# Fitting a nanobody to a GIY-YIG domain-containing protein

How does a binder grip a surface that is partly oily and partly polar? Nonpolar side chains benefit from being covered, but a polar group taken out of water needs a new hydrogen-bond partner. Our target, a GIY-YIG domain-containing protein from Oceanospirillales, poses both demands at a site where strands meet helices. Every structure and binding effect here comes from calculation, not experiment.

The target, possibly one domain of the full protein: MRAVPRLPISTVPKKRPRPFRRPTTCCANTAVVSADSSSVWWLYLIATNTGSLYCGISTDVQRRFSEHSHDPKKGARSLRGRGPLTLKFSAQAGSHSAALKAEYAVKRLTRAQKLSLIQGDTALMQRVGLSPE

The starting nanobody: QVQLVETGGGLVQPGGSLRLSCTASGFNSRYYNMTWYRQAPGKQRELVAVIFGGAGSTNYTDSVRGRFTISRDNTKNMVYLQMNSLKPEDTAVYYCNVAFGDSWGQGTQVTVSS

Computed backbone of the complex, before any changes:
């Protein structure tokens, strides 16, 4: 976690400034109530079998990728039948609002720019609202 | 529970090499950015290297570029930092991190001293 750290030489790092939201399995109602205010959102890029790039956001990239790959009800329609899918990129966006802004910005990028994100262009990440870390 | 455990630090002469390891548990690291940070006494923790989720592209802070290499073994859920051509200014406690982890681990001490 990237909380302001305690000095590691003399002590273990302090608890986060406030509890980071862990991936936990719980009653759907409880998880839904707290998810957006405390969850870290990620932006990801998926390549289809032809190399087309799909951009999405999620708090759980592994689950969302699995849904796109294996669940025709929950996965995106535009990805249906276009497997095998490959996760090409994932980066932290922050809050849900930040992730929506980043998604909008990334979807407007050219293919060359999306490939630049995949190759680790941290200046472009910052411009679209993604953490370079 | 998300846990990150750093190992592999030690004492080495200038010009030497070390390989740090980060064992991740409680999540699958291939989907997320994994980072190495370091903190020298009296200084703020600073980014050293990142390996991005997915294809695993990398980036480095300028002072280590060309000398350090971050990598990931998805089958073992481990992240590595190969450190070559070590300098006294690389002396620090090194930490592995993922954004949704609750706290920093103990880190692993790297000391470069002649």
């Amino acid at each position: 976690m990237r909380a302001v750290p305690r000095l590691p030489i003399s002590t273990v790092p302090k608890k986060r400034p406030r509890p980071f939201r862990r991936p936990t399995t719980c009653c759907a109602n409880t998880a839904v109530v707290s998810a957006d205010s405390s969850s870290v959102w990620w932006l990801y890029l998926i390549a289809t079998n032809t190399g087309s790039l799909y951009c999405g956001i999620s708090t759980d990239v592994q689950r969302r990728f699995s849904e796109h790959s294996h669940d025709p009800k929950k996965g995106a329609r535009s990805l249906r039948g276009r497997g095998p899918l490959t996760l090409k990129f994932s980066a932290q966006a922050g809050s849900h609002s930040a992730a929506l802004k980043a998604e909008y910005a990334v979807k407007r990028l050219t293919r060359a720019q999306k490939l630049s994100l995949i190759q680790g262009d941290t200046a472009l990440m910052q411009r679209v609202g993604l953490s370079p870390e | 529970q998300v846990q990150l455990v750093e190992t592999g630090g030690g004492l080495v002469q200038p010009g030497g090499s070390l390989r740090l390891s980060c064992t991740a548990s409680g999540f699958n690291s291939r989907y997320y950015n994994m980072t190495w940070y370091r903190q020298a006494p009296g200084k703020q923790r600073e980014l050293v290297a990142v390996i991005f989720g997915g294809a695993g592209s990398t980036n480095y802070t300028d002072s280590v570029r060309g000398r350090f290499t971050i990598s990931r073994d998805n089958t073992k859920n481990m992240v590595y930092l190969q450190m070559n051509s070590l300098k006294p200014e690389d002396t620090a406690v090194y930490y592995c991190n993922v954004a949704f982890g609750d706290s920093w681990g103990q880190g692993t001490q790297v000391t470069v001293s002649s």

Numbering is sequential along each chain, not by antibody convention. At the start, the binder's CDR1 loop sets Tyr31 and Tyr32 around target Val61. CDR2 makes backbone hydrogen bonds with target strand residues Lys88 and Ser90, while CDR3 rests against target Trp42. Each design is made from the best so far, the incumbent, and compared with it.

## 1. S103Y

What happens when a small serine in CDR3 becomes a tyrosine? With S103Y, predicted affinity decreases. Ser103 only grazes target Arg16, whereas the new ring lies against target Val33. But the pose shifts, and binder Asn33 and Ala99 lose their packing with target Trp42 and Gln92, respectively. Those losses may outweigh the new contact. The starting nanobody remains the incumbent.

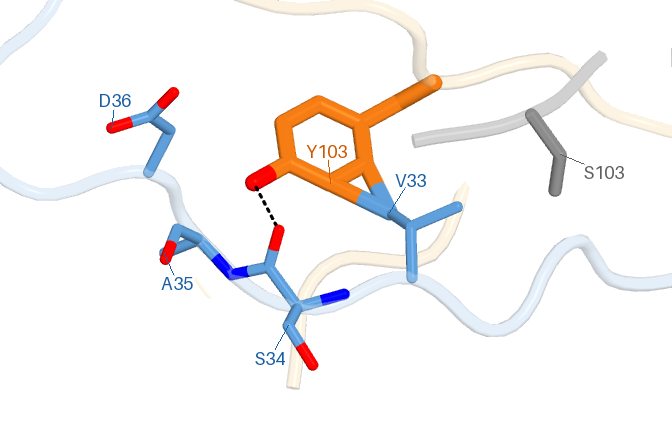
S103Y near target Val33, Ser34, Ala35 and Asp36 (blue), with the old side chain (gray) overlaid on the pose of the new one (orange). Only one of the repeated predictions is pictured each time, with dashes for its possible hydrogen bonds; only those that persist from model to model count as bonds in the text.

## 2. A55L/G101P

What about a larger side chain in CDR2 together with a proline in CDR3? A55L/G101P is a better predicted binder and becomes the incumbent. Leu55 keeps alanine's backbone hydrogen bond with target Lys88, but its packing moves from that lysine to target Ile118, a natural nonpolar partner. Pro101 gives up glycine's backbone bond to target Arg16 and finds no lasting contact.

As the pose adjusts, binder Tyr32 gains a hydrogen bond to target Asp60, and binder Phe52 reaches target Ala91. Binder Ala99 and Phe100 lose their packing against target Trp42, though the Ala99 backbone now bonds to it. Since the mutations arrive together, we cannot credit either alone.

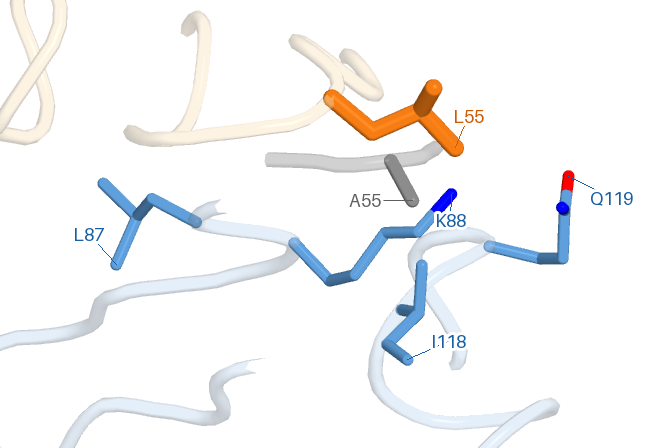
A55L beside target Leu87, Lys88, Ile118 and Gln119.

## 3. Y31T

Can threonine stand in for tyrosine in CDR1? Y31T makes the modelled interaction much weaker. Tyr31 nestles among target Val61, Gln62, Phe65 and Leu87, and its backbone bonds to target Ser90. Threonine keeps a hydroxyl but is probably too short to cover this largely nonpolar patch. The calculation cannot place the mutant reliably, so in such a case we can reason only from the incumbent's contacts.

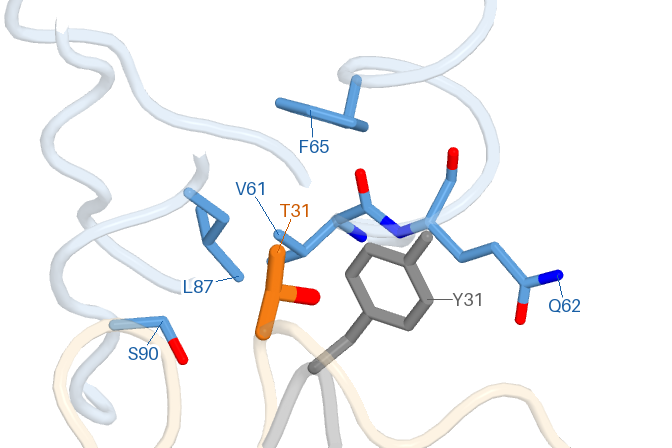
Y31T laid onto the earlier pose, with target Val61, Gln62, Phe65, Leu87 and Ser90.

## 4. Y32D

And if the neighboring tyrosine becomes aspartate? Y32D is strongly disfavored by the calculation. Tyr32 leans on target Trp42 and Val61 and hydrogen-bonds to target Asp60 and the Val61 backbone. The mutant's placement is uncertain, but removing the ring and bringing a negative charge toward Asp60 could both be costly.

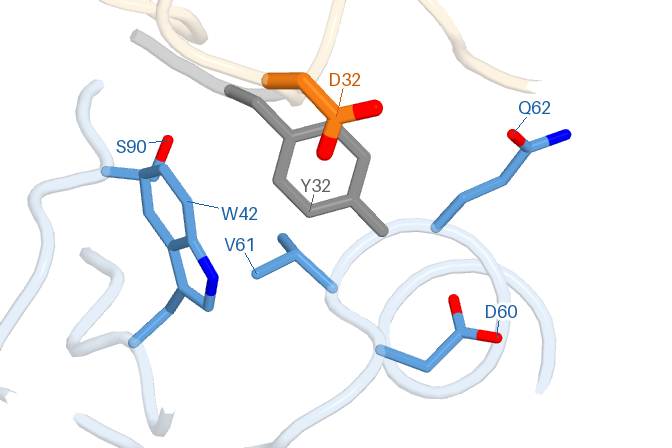
Y32D on the earlier pose, with target Trp42, Asp60 and Val61.

## 5. N33Y/S57D

How does a new ring in CDR1 combine with an acid in CDR2? Predicted binding is greatly reduced for N33Y/S57D. In the incumbent, Asn33 touches target Trp42 and bonds to the backbone of target Glu133, while Ser57 sits against target Gln119. Tyrosine might crowd its site, or aspartate might resist leaving water. No dependable structure emerges, and we cannot separate the effects.

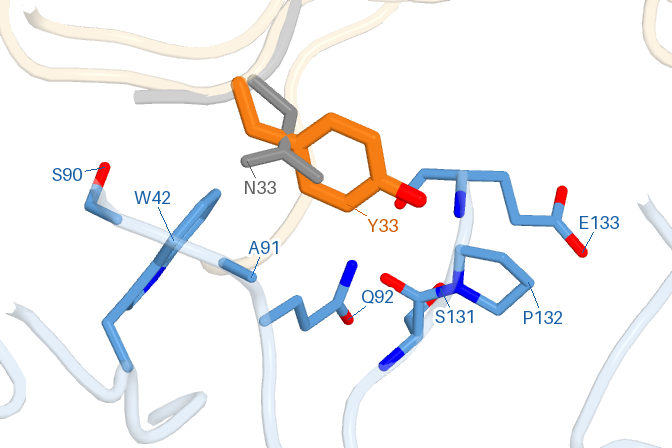
N33Y on the earlier pose, with target Trp42, Ala91, Gln92 and Glu133.

## 6. N59Q

How much does a single extra methylene in CDR2 matter? With N59Q, predicted affinity decreases sharply. Asn59 rests against target Thr122, and the mutant has no trustworthy pose for comparison. Glutamine may carry the same amide too far out, but this modest contact does not explain so large an effect.

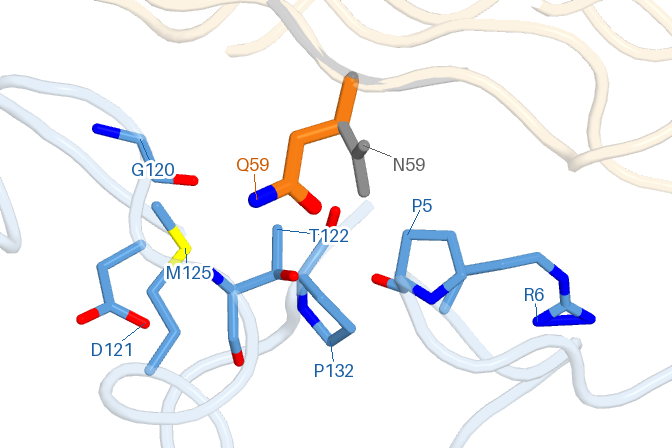
N59Q on the earlier pose, with target Gly120, Asp121, Thr122 and Met125.

## 7. G54S/D102E

Suppose we slightly enlarge a residue in both CDR2 and CDR3: what follows? G54S/D102E is a far poorer predicted binder. Gly54 skims target Leu87, Lys88 and Phe89, and Asp102 hardly reaches target Val33. The new contacts cannot be assigned. Glycine may permit a loop shape that serine resists, though the glutamate could also be responsible.

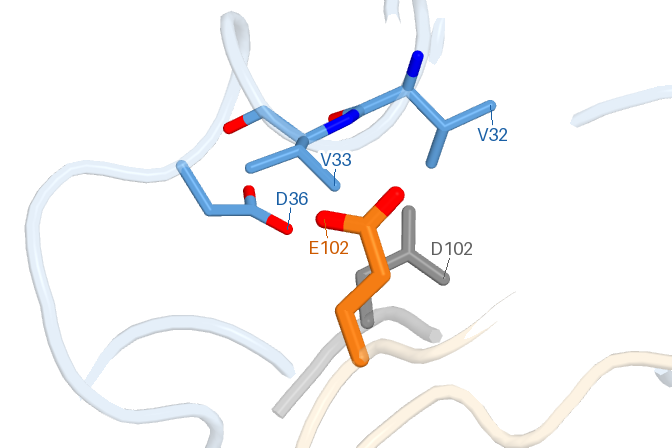
D102E on the earlier pose, with target Val32, Val33 and Asp36.

## 8. P101Q

What if the CDR3 proline gives way to glutamine? With P101Q the modelled interaction gets stronger, so the incumbent now carries Leu55 and Gln101. Neither proline nor glutamine holds a steady contact with the target, yet the pose changes. Binder Asn33 bonds to the backbone of target Gln92, binder Asn59 bonds to target Thr122, and Leu55 settles against target Lys88. Meanwhile, binder Asn33, Tyr37 and Leu47 lose contacts with target Glu133. The benefit seems indirect: releasing proline's backbone constraint may let the other loops seat differently.

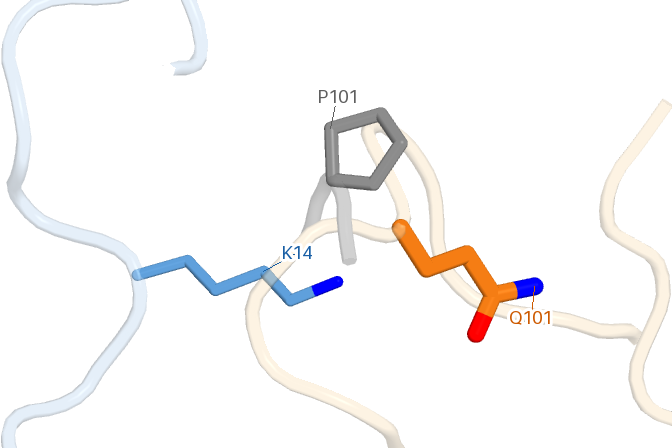
P101Q near target Lys14, with the old binder overlaid on the new pose.

## 9. F52P

How does proline fare in CDR2, in place of phenylalanine? The calculation strongly disfavors F52P. Phe52 lies against target Phe89, Ala91 and Met125, a hydrophobic surface well suited to an aromatic ring. Proline probably covers less of it and may bend the loop beside the target strand, although the mutant's arrangement is unresolved.

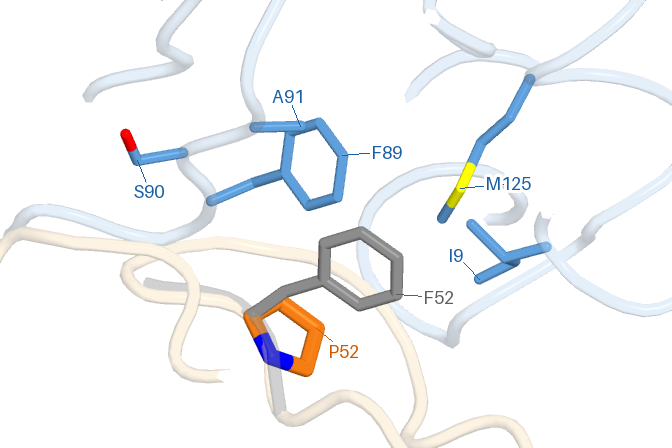
F52P on the earlier pose, with target Phe89, Ala91 and Met125.

## 10. D102L

What comes of exchanging a CDR3 acid for a hydrophobic residue? D102L leaves predicted binding much reduced. Asp102 now lies at the fringe of target Arg18, Arg22 and Ser38. Leucine would forfeit any longer-range attraction to those arginines. That is tentative, since the old contacts are faint and the new ones unknown.

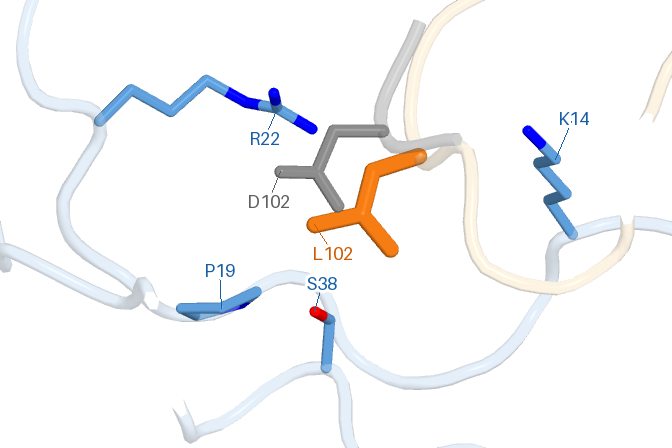
D102L on the earlier pose, with target Lys14, Pro19, Arg22 and Ser38.

## 11. Y31H

Would a different aromatic ring serve at binder position 31? Predicted affinity decreases steeply with Y31H, and no reliable pose is found. Histidine is smaller and more polar than tyrosine, so it probably matches the patch of target Val61, Gln62, Phe65 and Leu87 less well. Together with Y31T, this suggests a need for a broad nonpolar face.

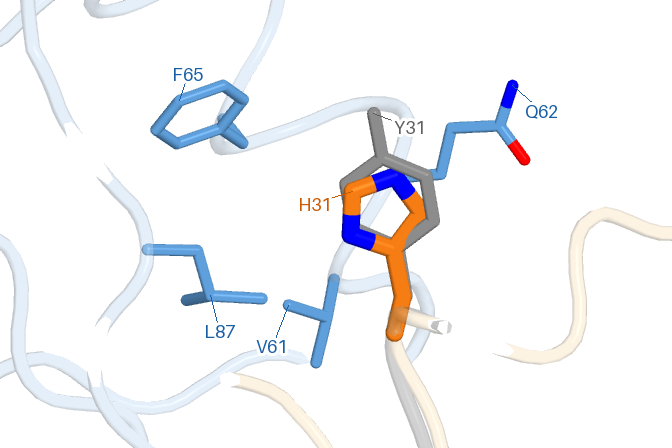
Y31H on the earlier pose, with target Val61, Gln62, Phe65 and Leu87.

## 12. Y32F/F100Y

What if one ring loses a hydroxyl and another gains one? Y32F/F100Y is a much poorer predicted binder. Phe32 cannot supply tyrosine's side-chain hydrogen bonds to target Asp60 and the Val61 backbone. Tyr100 adds a polar group where Phe100, in this incumbent, again touches target Trp42. Either change could matter, and there is no credible model of the complex to consult.

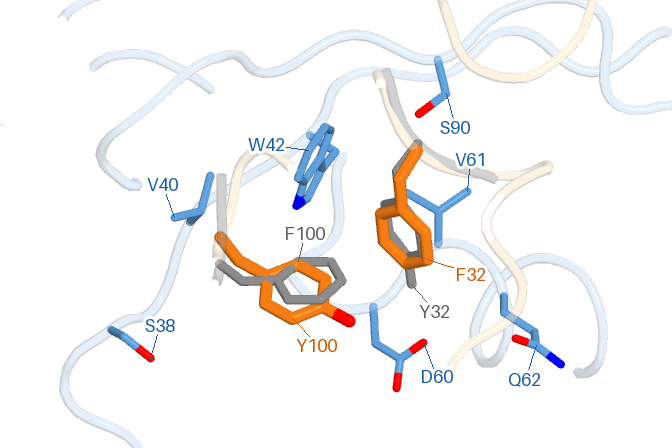
Y32F/F100Y on the earlier pose, with target Val40, Trp42, Asp60 and Val61.

## 13. Y31H/F100I

Does histidine at 31 behave differently alongside isoleucine at 100? For Y31H/F100I, the modelled interaction gets far weaker, and its geometry is unclear. The binder gives up both the tyrosine beside target Phe65 and the phenylalanine beside target Trp42. Because Y31H alone already causes a large predicted loss, we learn little about isoleucine.

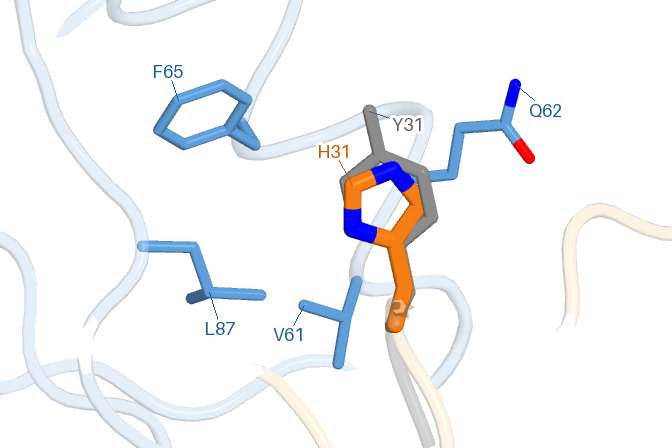
Y31H on the earlier pose, among target Val61, Gln62, Phe65 and Leu87.

## 14. G54L

How does CDR2 respond to another leucine, next to Leu55? G54L is heavily disfavored by the calculation. Gly54 only brushes the target strand from Leu87 to Ser90, but light contact need not mean spare room. Though the mutant cannot be positioned with confidence, a need for glycine's small size or flexibility would fit both this result and G54S/D102E.

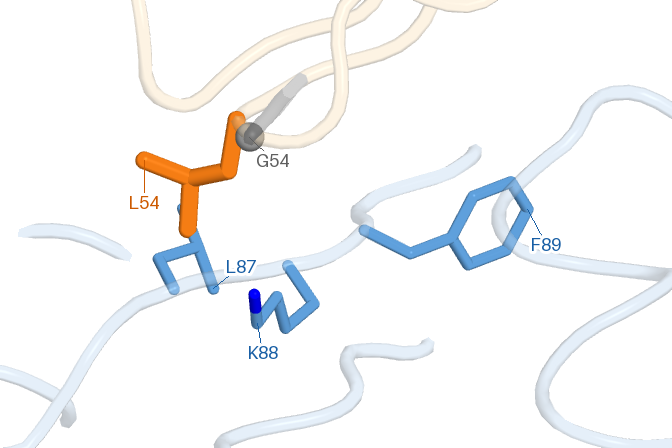
G54L on the earlier pose, with target Leu87, Lys88 and Phe89.

## 15. Y32R

What does a positive charge do at binder position 32? Predicted binding is greatly reduced by Y32R. Arginine could in principle pair with target Asp60, but no convincing pose supports that. Tyrosine combines a ring against target Trp42 and Val61 with a rigidly placed hydroxyl. Aspartate, phenylalanine and arginine each lack part of that combination, which may be what matters.

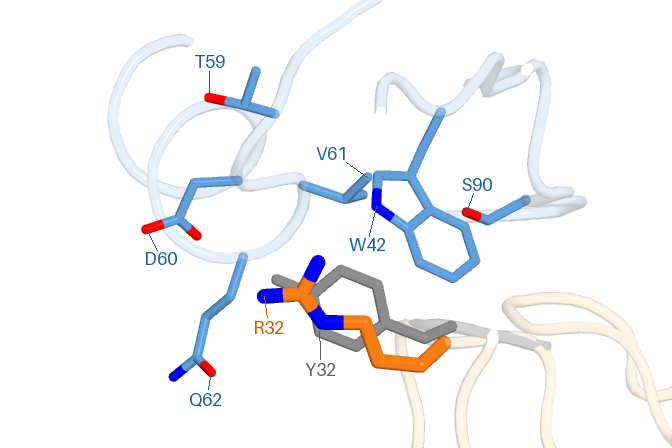
Y32R on the earlier pose, with target Trp42, Asp60 and Val61.

## 16. S57G

And what if we remove a CDR2 side chain altogether? With S57G, predicted affinity increases, and Gly57 joins Leu55 and Gln101 in the incumbent. Ser57 bonds through its hydroxyl to the backbone of target Ile118 and touches target Gln119. Gly57 instead bonds to Ile118 backbone to backbone. In the shifted pose, binder Asn33 gains packing with target Ala91 and a bond to the target Gln92 side chain, while binder Phe52 reaches target Gly120. Glycine plausibly lets the loop sit closer.

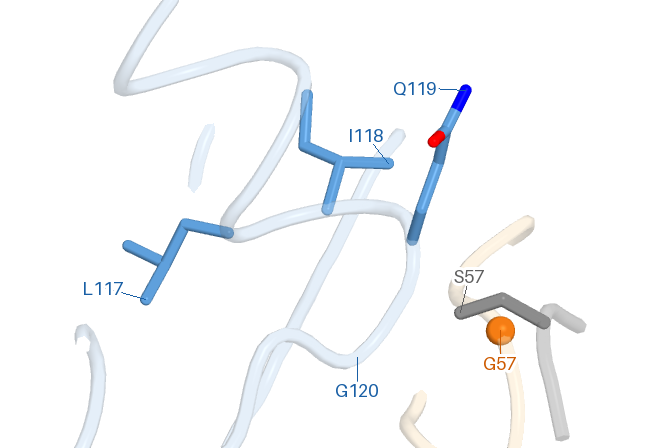
S57G beside target Leu117, Ile118, Gln119 and Gly120.

## 17. N33I/S103E

What do a branched hydrophobic residue in CDR1 and an acid in CDR3 bring? N33I/S103E is a far poorer predicted binder, and the incumbent stays. Isoleucine cannot reproduce the hydrogen bonds from the Asn33 side chain to target Gln92. Ser103 has only glancing contact with target Lys14. The lost amide is a plausible cause, but with paired mutations and an uncertain pose we cannot exclude the glutamate.

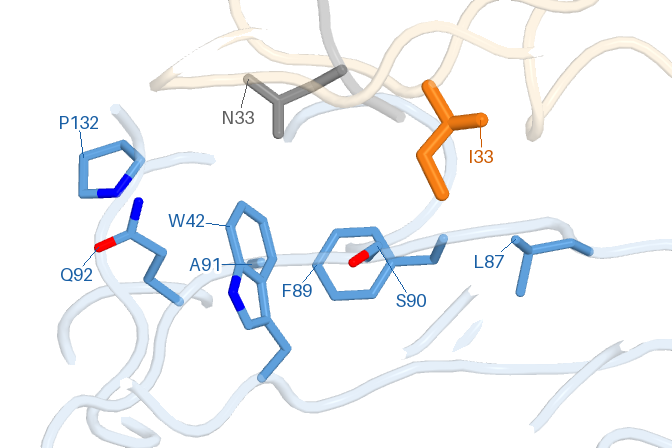
N33I near target Trp42, Ser90, Ala91 and Gln92.

## What does this target want?

The best design overall is design 16, which carries A55L/S57G/G101Q relative to the start. Its predicted binding is greatly improved, and its interface is modelled with confidence.

Its sequence: QVQLVETGGGLVQPGGSLRLSCTASGFNSRYYNMTWYRQAPGKQRELVAVIFGGLGGTNYTDSVRGRFTISRDNTKNMVYLQMNSLKPEDTAVYYCNVAFQDSWGQGTQVTVSS

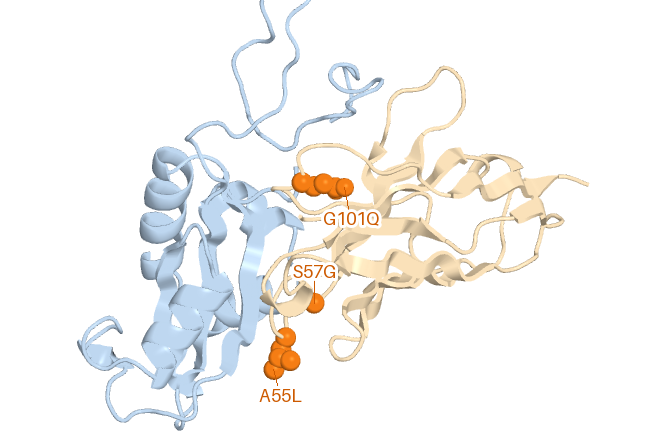
The final complex, with the target pale blue, the binder pale orange and the changes A55L/S57G/G101Q as orange spheres.

The predictions favor aromatic anchors on the binder: Tyr31 on the patch around target Phe65, Tyr32 packing and hydrogen-bonding beside target Trp42 and Val61, and Phe52 against target Phe89, Ala91 and Met125. Binder Ala99 and Phe100 also cover Trp42, though neither is tested alone. Short amides appear to suit binder positions 33 and 59, which bond to target Gln92 and Thr122, respectively.

In CDR2, the predictions favor a close backbone fit. Binder Gly53, Leu55 and Gly56 bond to the target strand around Lys88, and glycine is preferred at 54 and 57. In CDR3, glutamine is favored over proline at 101, apparently indirectly.

The calculations argue against replacing the anchors with smaller or charged residues, enlarging binder positions 54, 59 or 103, or swapping binder Asp102 for leucine. They favor a binder that keeps its rings on the nonpolar patches and brings its backbone close enough to pair with the target's own.